# Antibody Fv variants against a DUF1878 family protein

The target is a DUF1878 family protein from Bacillaceae: MTNYDIGEKIKMLEYHQKLLLKMVKETNLKFDFLIVEKSLSQKETGDILALCEKLSIDMKKQKAEGFVHFHPLFHEFQAGLQPKLEAREVIEACVEQGLFLPLMLEMKKYC

The starting Fv, with heavy (HC) and light (LC) chains each numbered sequentially, is: VH: EVTLKESGPALVKPTQTLTLTCTFSGFSFSIGGELVGWIRQPPGKALEWLANIQLNDRKYYNPSLKNRLTISKDTSKNQVVLTMTNMDPVDTATYYCARGLGASKDVWGQGTMVTVSS VL: DIQMTQSPSSLSASVGDRVTITCLASEDISEALAWYQQKPGKAPKLLIRAADKLASGVPSRFSGSGSGTDYTLTISSLQPEDFATYYCQQQWDNTYTFGGGTKVEIK

In silico complex, binder last:
């Protein structure tokens, strides 16, 4: 496969991606859709999932310690996202897809 | 559209092990993982959650039954399997599998009735 | 694990009545609560998620409210097809506990 053939294959795949996004735009898998729409890599996606897991654990500990406000956790969430992502859109996508639901419902209060 | 179907024996003798399989069909794509769970309902009684498994293989069990339950998945076959040991007549129930609990849409199987008797 | 106390266990109402069902959680579940409708012989159907979010295709006469430990399902004008048993389910921790159910019957 030549370099020219690889370039044409990538263009075809990008075209197919755009078509598939149109076909599935009404999906409840909003987090997966967001990852595709914003072109996040598998590593970037893994980083988001690891961040949300850490914050979920931290929030449960803080609730057990009597905390009722979580602005520092929201700031950490916001600061840990890739620049092309906004906290609100990630929260909404996770809530819609049922990912990290307790964390995301709490974080939604700070948007 | 994703659909689910439970399969397994309709009749089990006391002390035997029950194995139930949940088979998915239809389009499904999830990078973050979707939760698949098992729920049972004895005739005329309330729903009882049994176990969950996530795509990342995290497993959670009803604490009152955790020593009897094992949940596993085979993504190549689109299946989730529940095993419940030492069955007793009180375990007679309809067993459901469900996908996407907690999401804006979930999908439930039609359920399979399991009777435990001699 | 988290216990869900649902009340009443049953009720009788007429078509057009306003019906209210409550769930009390044994600890704060941060609105991670779903309401399900189940008709005899059928799997449960999602009505409300995240305490107040109506599921797709569910009539607007259904609504949910509440926070912390106290949650409510309201049917603003009961219809003949709303005969069913209703369940709440907490989705806060990883054990997804159901309430005991509320059977709604027509007078």
């Amino acid at each position: 496969m030549t370099n020219y053939d690889i370039g044409e294959k990538i263009k075809m795949l990008e075209y197919h991606q755009k078509l598939l996004l149109k076909m599935v735009k009404e999906t409840n898998l909003k987090f997966d859709f967001l990852i595709v729409e914003k072109s996040l890599s598998q590593k970037e996606t893994g980083d988001i999932l690891a961040l949300c897991e850490k914050l979920s654990i931290d929030m449960k500990k803080q609730k057990a310690e009597g905390f009722v406000h979580f602005h520092p956790l929201f700031h950490e969430f916001q600061a840990g996202l890739q620049p092309k992502l906004e906290a609100r859109e990630v929260i909404e996508a996770c809530v819609e897809q049922g990912l990290f639901l307790p964390l995301m419902l709490e974080m939604k209060k700070y948007c | 559209e994703v659909t689910l179907k439970e399969s397994g024996p309709a009749l089990v003798k006391p002390t035997q092990t029950l194995t139930l399989t949940c088979t998915f069909s239809g389009f499904s794509f999830s990078i973050g993982g979707e939760l698949v769970g098992w729920i049972r309902q004895p005739p005329g009684k309330a729903l009882e959650w049994l176990a969950n498994i996530q795509l990342n293989d995290r497993k959670y069990y009803n604490p009152s039954l955790k020593n009897r339950l094992t949940i596993s998945k085979d993504t190549s076959k689109n299946q989730v399997v529940l095993t419940m040991t030492n069955m007793d007549p009180v375990d007679t129930a309809t067993y459901y599998c469900a996908r996407g609990l907690g999401a804006s849409k979930d999908v439930w199987g039609q359920g399979t009735m399991v009777t435990v008797s001699s | 694990d988290i216990q869900m106390t649902q009340s009443p266990s049953s009720l009788s109402a007429s078509v057009g009545d306003r019906v209210t069902i409550t769930c009390l959680a044994s600890e704060d579940i941060s609105e991670a609560l779903a309401w399900y409708q189940q008709k005899p012989g059928k799997a449960p159907k999602l009505l409300i998620r995240a305490a107040d979010k109506l599921a797709s295709g569910v009539p607007s006469r259904f609504s949910g409210s509440g926070s912390g430990t106290d949650y409510t399902l309201t049917i603003s004008s009961l219809q003949p097809e709303d005969f069913a048993t209703y369940y709440c389910q907490q989705q806060w921790d990883n054990t997804y506990t159901f309430g005991g159910g509320t059977k709604v019957e027509i007078k």

All structures and binding effects described here are computed rather than measured.

## HC p.Ala103Ser

The first design carries HC p.Ala103Ser in CDR-H3, and the modelled interaction gets weaker. HC Ala103 rests against target Gln97, but the serine variant cannot be placed reliably on the target, so no contacts are available to explain the loss. The starting design is kept.

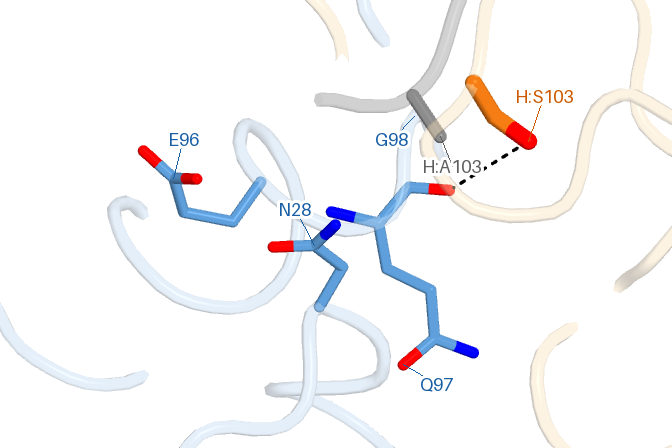
HC p.Ala103Ser with target Asn28, Glu96, Gln97 and Gly98; close-ups show the old side chain in gray, the new one in orange and target residues in blue. Throughout, dashed lines are the polar contacts of just the one model drawn; the text follows the consensus of the predictions, so the two can differ.

## HC p.Arg58Lys and p.Gly102Thr

Together, HC p.Arg58Lys and p.Gly102Thr strengthen the modelled interaction, and both are carried forward. In CDR-H2, lysine preserves the arginine's salt bridge to target Glu53. In CDR-H3, where glycine only grazed the surface, threonine hydrogen-bonds to the backbone of target Gly98 and packs against target Leu101. Its hydroxyl and methyl groups plausibly outweigh the loss of CDR-H1 contacts with target Leu29 and Asp32, although neither substitution is tested alone.

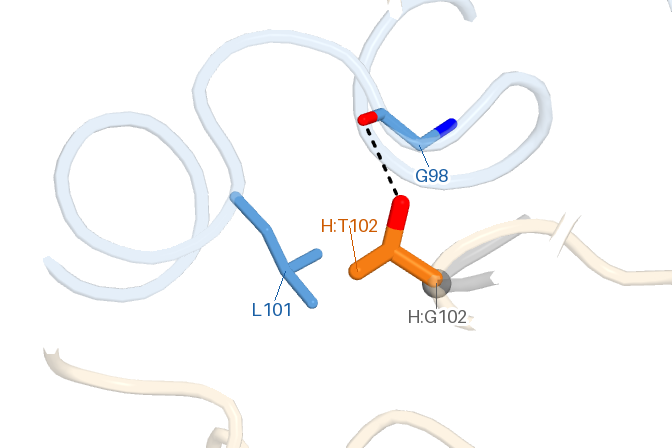
HC p.Gly102Thr with target Gly98 and Leu101.

## HC p.Ser104Lys

HC p.Ser104Lys leaves the modelled interaction about as strong as in the best design so far, and is not retained. The CDR-H3 serine hydrogen-bonds to both the backbone and the side chain of target Glu96. Lysine instead forms a salt bridge with that glutamate and lies against target Asn28, apparently an even trade.

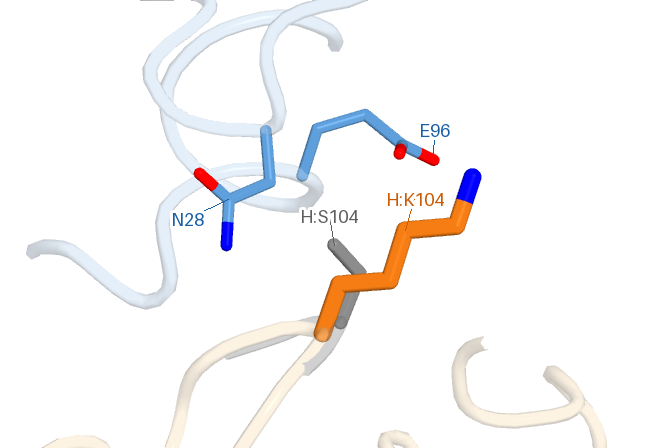
HC p.Ser104Lys with target Asn28 and Glu96.

## HC p.Gly32Leu, HC p.Ala103Ser and LC p.Lys53Ile

With HC p.Gly32Leu, HC p.Ala103Ser and LC p.Lys53Ile, the modelled interaction gets stronger, making this the best design so far. In CDR-H1, leucine replaces a glycine with almost no contact, reaches the hydrophobic target residues Phe31 and Leu49, and hydrogen-bonds through its backbone to target Gln97. In CDR-L2, isoleucine makes little contact but removes a positive charge near target Lys108.

HC Ser103, unfavorable alone in the starting design, here sits against target Gln97 as alanine did. Added hydrophobic packing and reduced repulsion are likely reasons for the gain, but the three contributions cannot be separated.

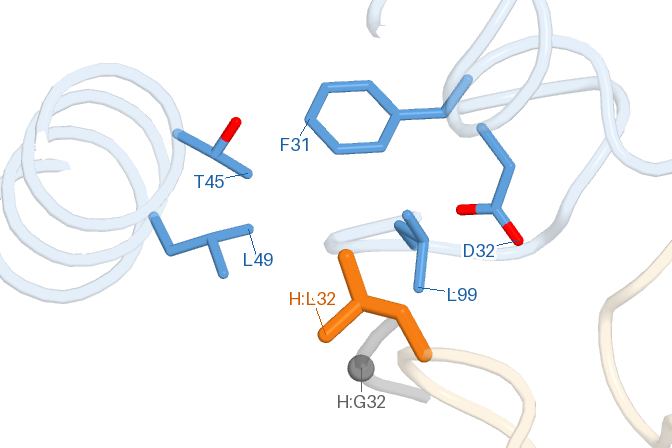
HC p.Gly32Leu with target Phe31, Asp32, Thr45, Leu49 and Leu99.

## LC p.Gln91Ile

LC p.Gln91Ile in CDR-L3 makes the modelled interaction much weaker and is dropped. Glutamine only brushes target Leu101 and Pro102, whereas isoleucine packs against that leucine. Target Glu96 loses its packing with HC Ser104 but gains a salt bridge with LC Arg49. These mixed changes do not explain so large a loss.

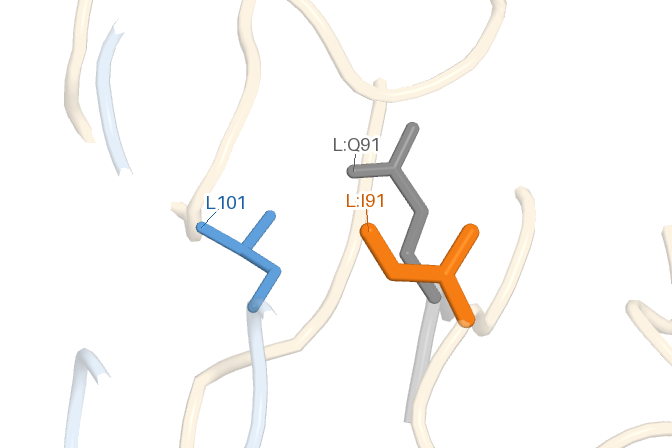
LC p.Gln91Ile with target Leu101.

## HC p.Gly33Phe

Predicted binding is essentially unchanged by HC p.Gly33Phe in CDR-H1, so glycine stays. Glycine skims target Leu99, and the much larger ring merely skims target Asp32. HC Leu32 loses its packing against target Phe31 and Leu49, which a new hydrogen bond between HC Ser103 and target Asn28 may partly offset.

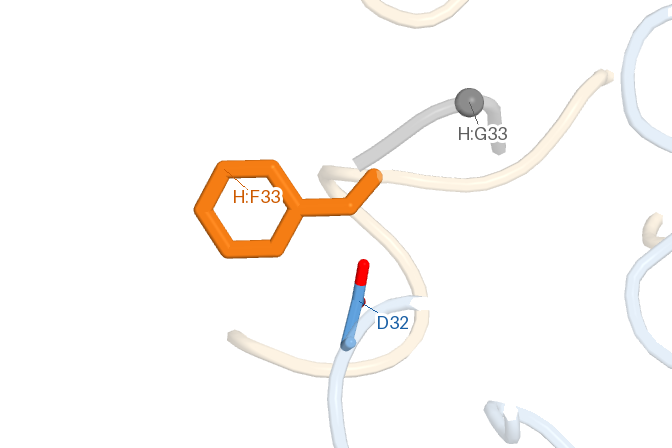
HC p.Gly33Phe with target Asp32, the previous binder superimposed on the new pose.

## HC p.Ser104Arg and p.Lys105Gln

Pairing HC p.Ser104Arg with p.Lys105Gln weakens the modelled interaction, and neither is kept. The serine's hydrogen bonds to target Glu96 and the lysine's packing against target Asn28 disappear, with no lasting contact from either replacement. HC Thr102 also loses its bond to target Gly98. Unlike the earlier lysine at HC position 104, arginine forms no salt bridge here, suggesting that positive charge alone is insufficient.

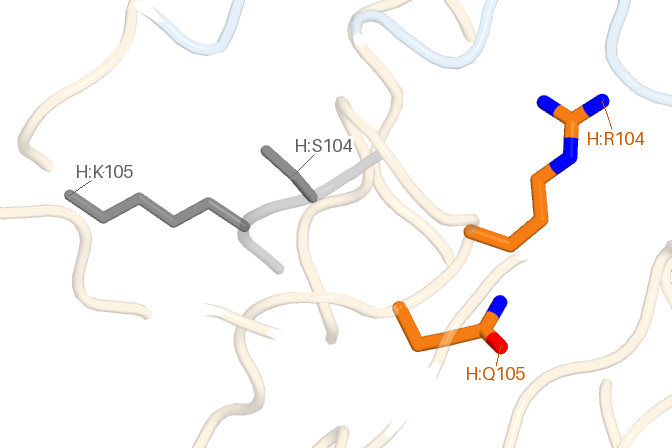
HC p.Ser104Arg and p.Lys105Gln, with the previous binder superimposed on the new pose and no target residue near enough to draw.

## HC p.Asp106Val

The modelled interaction gets stronger with HC p.Asp106Val, which is carried forward. Neither residue at this CDR-H3 position makes a persistent contact with the target, so the effect is presumably indirect, perhaps through loop shape or the removal of a negative charge. Elsewhere, HC Ser30 gains hydrogen bonds to target Asp32 and Gln97, while HC Ile31 loses its packing against target Leu29 and HC Leu32 its bond to target Gln97.

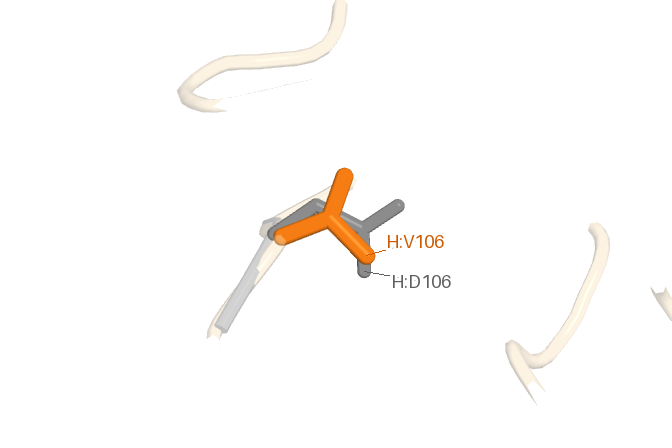
HC p.Asp106Val, with no target residue near enough to draw.

## HC p.Glu34Ala

HC p.Glu34Ala makes no appreciable difference to predicted binding and is not adopted. The CDR-H1 glutamate scarcely reaches target Leu29, and alanine has no stable contact, consistent with a side chain that contributes little to this interface.

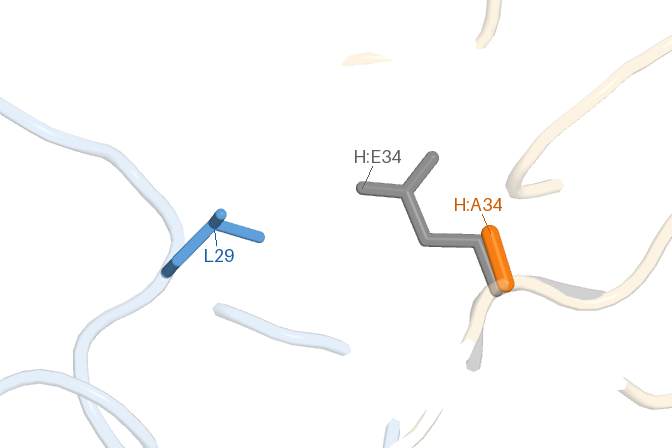
HC p.Glu34Ala with target Leu29.

## HC p.Ile31His, HC p.Lys105Asn and LC p.Glu31Tyr

A design combining HC p.Ile31His, HC p.Lys105Asn and LC p.Glu31Tyr has a far weaker modelled interaction and is set aside. Histidine remains marginal to target Asp32, and asparagine maintains packing against target Asn28. In CDR-L1, tyrosine removes a like charge near target Glu106 but replaces a salt bridge to target Lys109 with packing alone. HC Ser30 also loses both hydrogen bonds, and HC Thr102 its packing against target Leu101. These losses may add up, although no single substitution can be blamed.

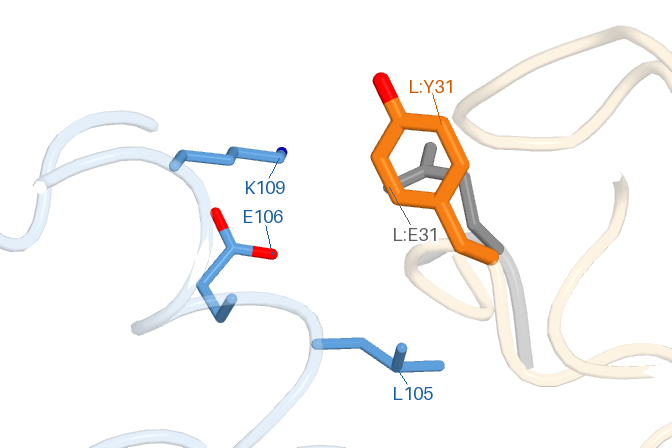
LC p.Glu31Tyr with target Leu105, Glu106 and Lys109.

## HC p.Leu32Ser, p.Ser103Ala and p.Ser104Pro

Introducing HC p.Leu32Ser, p.Ser103Ala and p.Ser104Pro greatly weakens the modelled interaction, so none is retained. The small, polar serine gives up the leucine's contacts with target Phe31, Leu49 and Leu99, and alanine only grazes target Gln97. Proline lies against target Asn28 and Gln97, but has neither a hydroxyl nor a backbone NH, and the hydrogen bonds to target Glu96 vanish. Losing a hydrophobic and a polar anchor together probably accounts for the size of the effect.

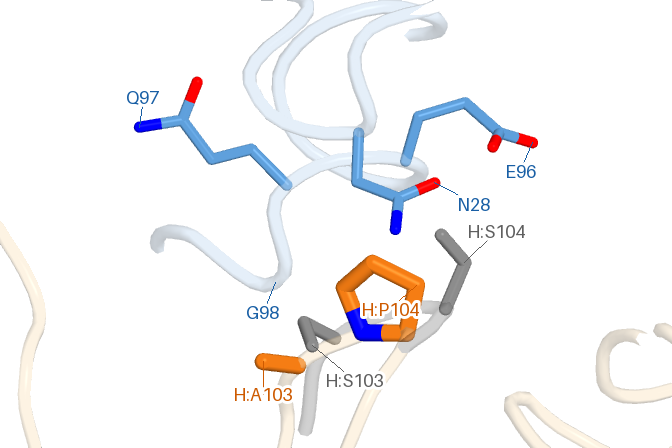
HC p.Ser104Pro and p.Ser103Ala with target Asn28, Glu96, Gln97 and Gly98.

## HC p.Ser28Glu

With HC p.Ser28Glu, the modelled interaction holds about level, and serine is kept. This CDR-H1 position appears peripheral: serine hardly meets target Leu29, and the longer, charged glutamate finds no consistent partner.

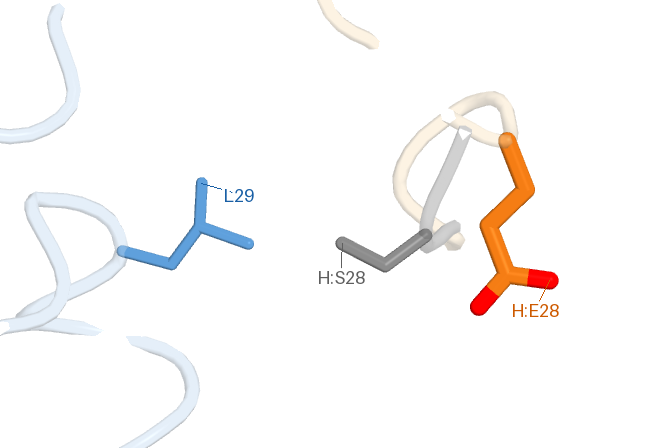
HC p.Ser28Glu with target Leu29.

## HC p.Glu34Leu, p.Ser104Tyr and p.Lys105Asn

HC p.Glu34Leu, p.Ser104Tyr and p.Lys105Asn together leave the modelled interaction much weaker and are discarded. Leucine does not engage the target, while asparagine packs against target Asn28 as lysine did. The bulky tyrosine also meets that target residue but loses all the serine's bonds to target Glu96. Their loss is a plausible cause, though it is not isolated, and contacts with target Asp32 and Leu101 are lost too.

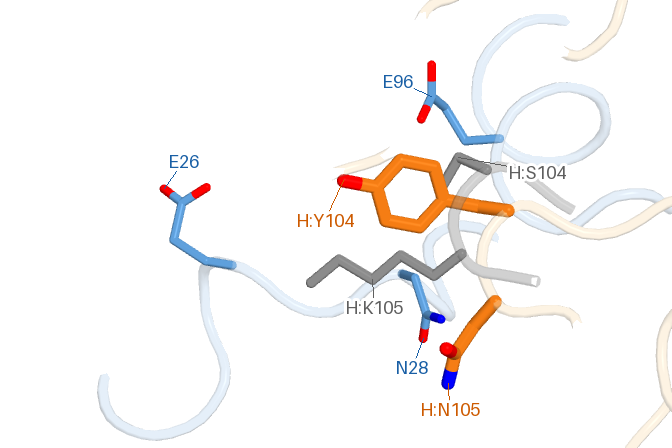
HC p.Ser104Tyr and p.Lys105Asn with target Glu26, Asn28 and Glu96.

## LC p.Ala50Phe

LC p.Ala50Phe in CDR-L2 sharply weakens the modelled interaction, so alanine stays. Its methyl group sits against Leu105 on a target helix. A phenyl ring may be too large for that space, but the variant yields no reliable binding geometry with which to check this.

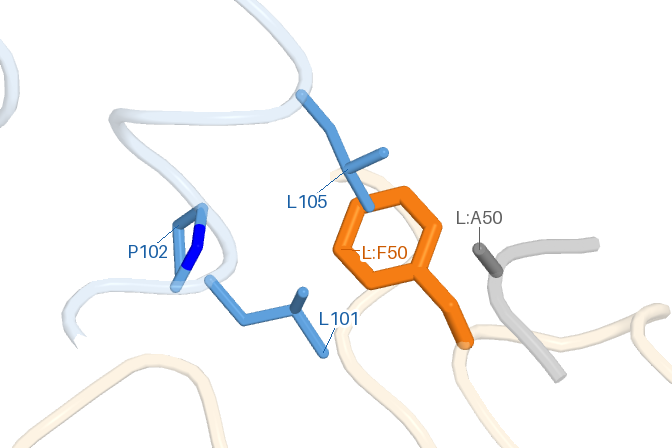
LC p.Ala50Phe with target Leu101, Pro102 and Leu105.

## HC p.Lys58Asn, HC p.Lys105Ser and LC p.Arg49Lys

When HC p.Lys58Asn, HC p.Lys105Ser and LC p.Arg49Lys are combined, the modelled interaction gets weaker, and the best design so far stands. Serine keeps the packing against target Asn28 and adds a hydrogen bond to it, while the framework lysine preserves the arginine's bond to the backbone of target Val95. Neutral asparagine, however, cannot maintain the salt bridge to target Glu53. That is a likely cost, alongside contacts lost at target Gln97, but the substitutions are not tested separately.

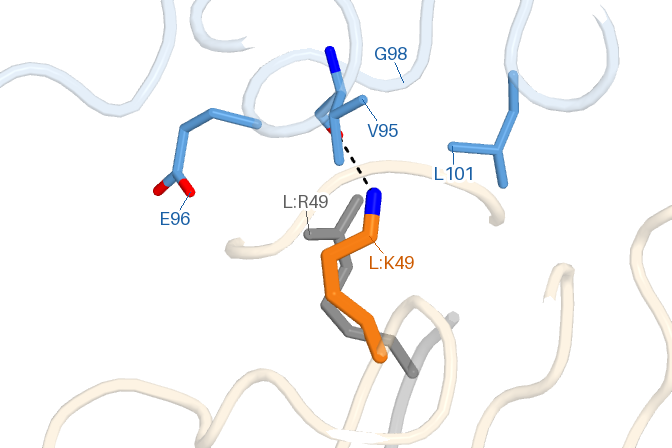
LC p.Arg49Lys with target Val95, Glu96, Gly98 and Leu101.

## LC p.Trp92Tyr

LC p.Trp92Tyr in CDR-L3 gives a stronger modelled interaction and is retained. Like tryptophan, tyrosine packs against target Lys60, Lys63 and Pro102 and bonds through its backbone to target Lys60, but it no longer packs against target Met59. Elsewhere, HC Ser30 gains contact with target Leu29, and LC Asp28 comes near the like-charged target Glu106. The smaller ring may fit more easily, although the contacts do not clearly explain the gain.

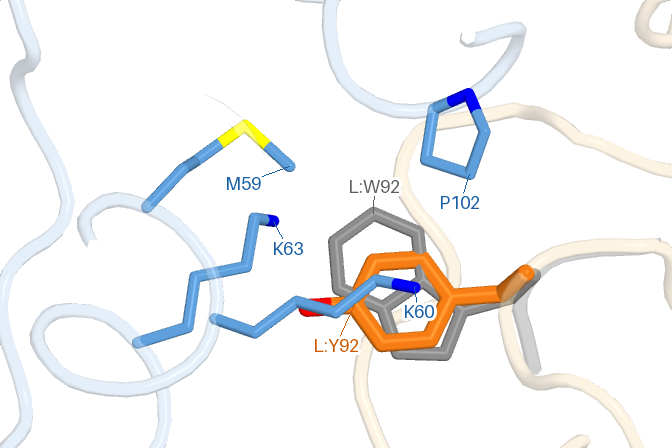
LC p.Trp92Tyr with target Met59, Lys60, Lys63 and Pro102.

## The resulting design and the target's preferences

The best design overall carries HC p.Gly32Leu, p.Arg58Lys, p.Gly102Thr, p.Ala103Ser and p.Asp106Val, with LC p.Lys53Ile and p.Trp92Tyr. Its interface is predicted with confidence, and its modelled interaction is far stronger than that of the starting design.

Its sequence is: VH: EVTLKESGPALVKPTQTLTLTCTFSGFSFSILGELVGWIRQPPGKALEWLANIQLNDKKYYNPSLKNRLTISKDTSKNQVVLTMTNMDPVDTATYYCARGLTSSKVVWGQGTMVTVSS VL: DIQMTQSPSSLSASVGDRVTITCLASEDISEALAWYQQKPGKAPKLLIRAADILASGVPSRFSGSGSGTDYTLTISSLQPEDFATYYCQQQYDNTYTFGGGTKVEIK

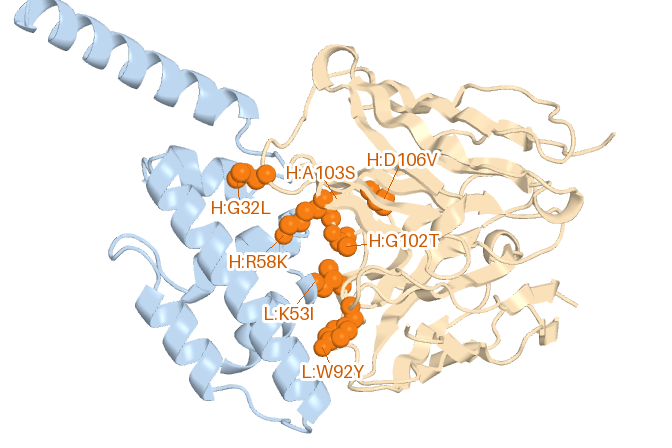
The final complex, with the target in pale blue, the binder in pale orange and side chains that differ from the start as orange spheres.

The predictions favor small polar residues in CDR-H3: HC Thr102 against target Gly98 and Leu101, and HC Ser104 bonded to target Glu96. Lysine is tolerated at HC position 104, where it still engages that glutamate. The favored heavy chain also has hydrophobic HC Leu32 against target Phe31, a positive charge at HC position 58 for target Glu53, and the hydroxyl-bearing HC Ser30 for target Asp32. Valine is preferred to aspartate at HC position 106, despite making no steady contact.

On the light chain, the predictions favor tyrosine at position 92 against target Lys60, Lys63 and Pro102, and a small residue at position 50 against target Leu105. Acidic LC Asp28 and Glu31 pair with target Lys63 and Lys109 respectively, and an uncharged LC position 53 may suit the nearby target Lys108.

Enlarging HC Gly33 or changing HC Ser28 or Glu34 brings no predicted benefit in the variants tried. The predictions argue most directly against phenylalanine at LC position 50 and isoleucine at LC position 91. With less certainty, since the evidence comes from combined substitutions, they also disfavor giving up the polar contacts with target Glu53, Glu96 or Lys109.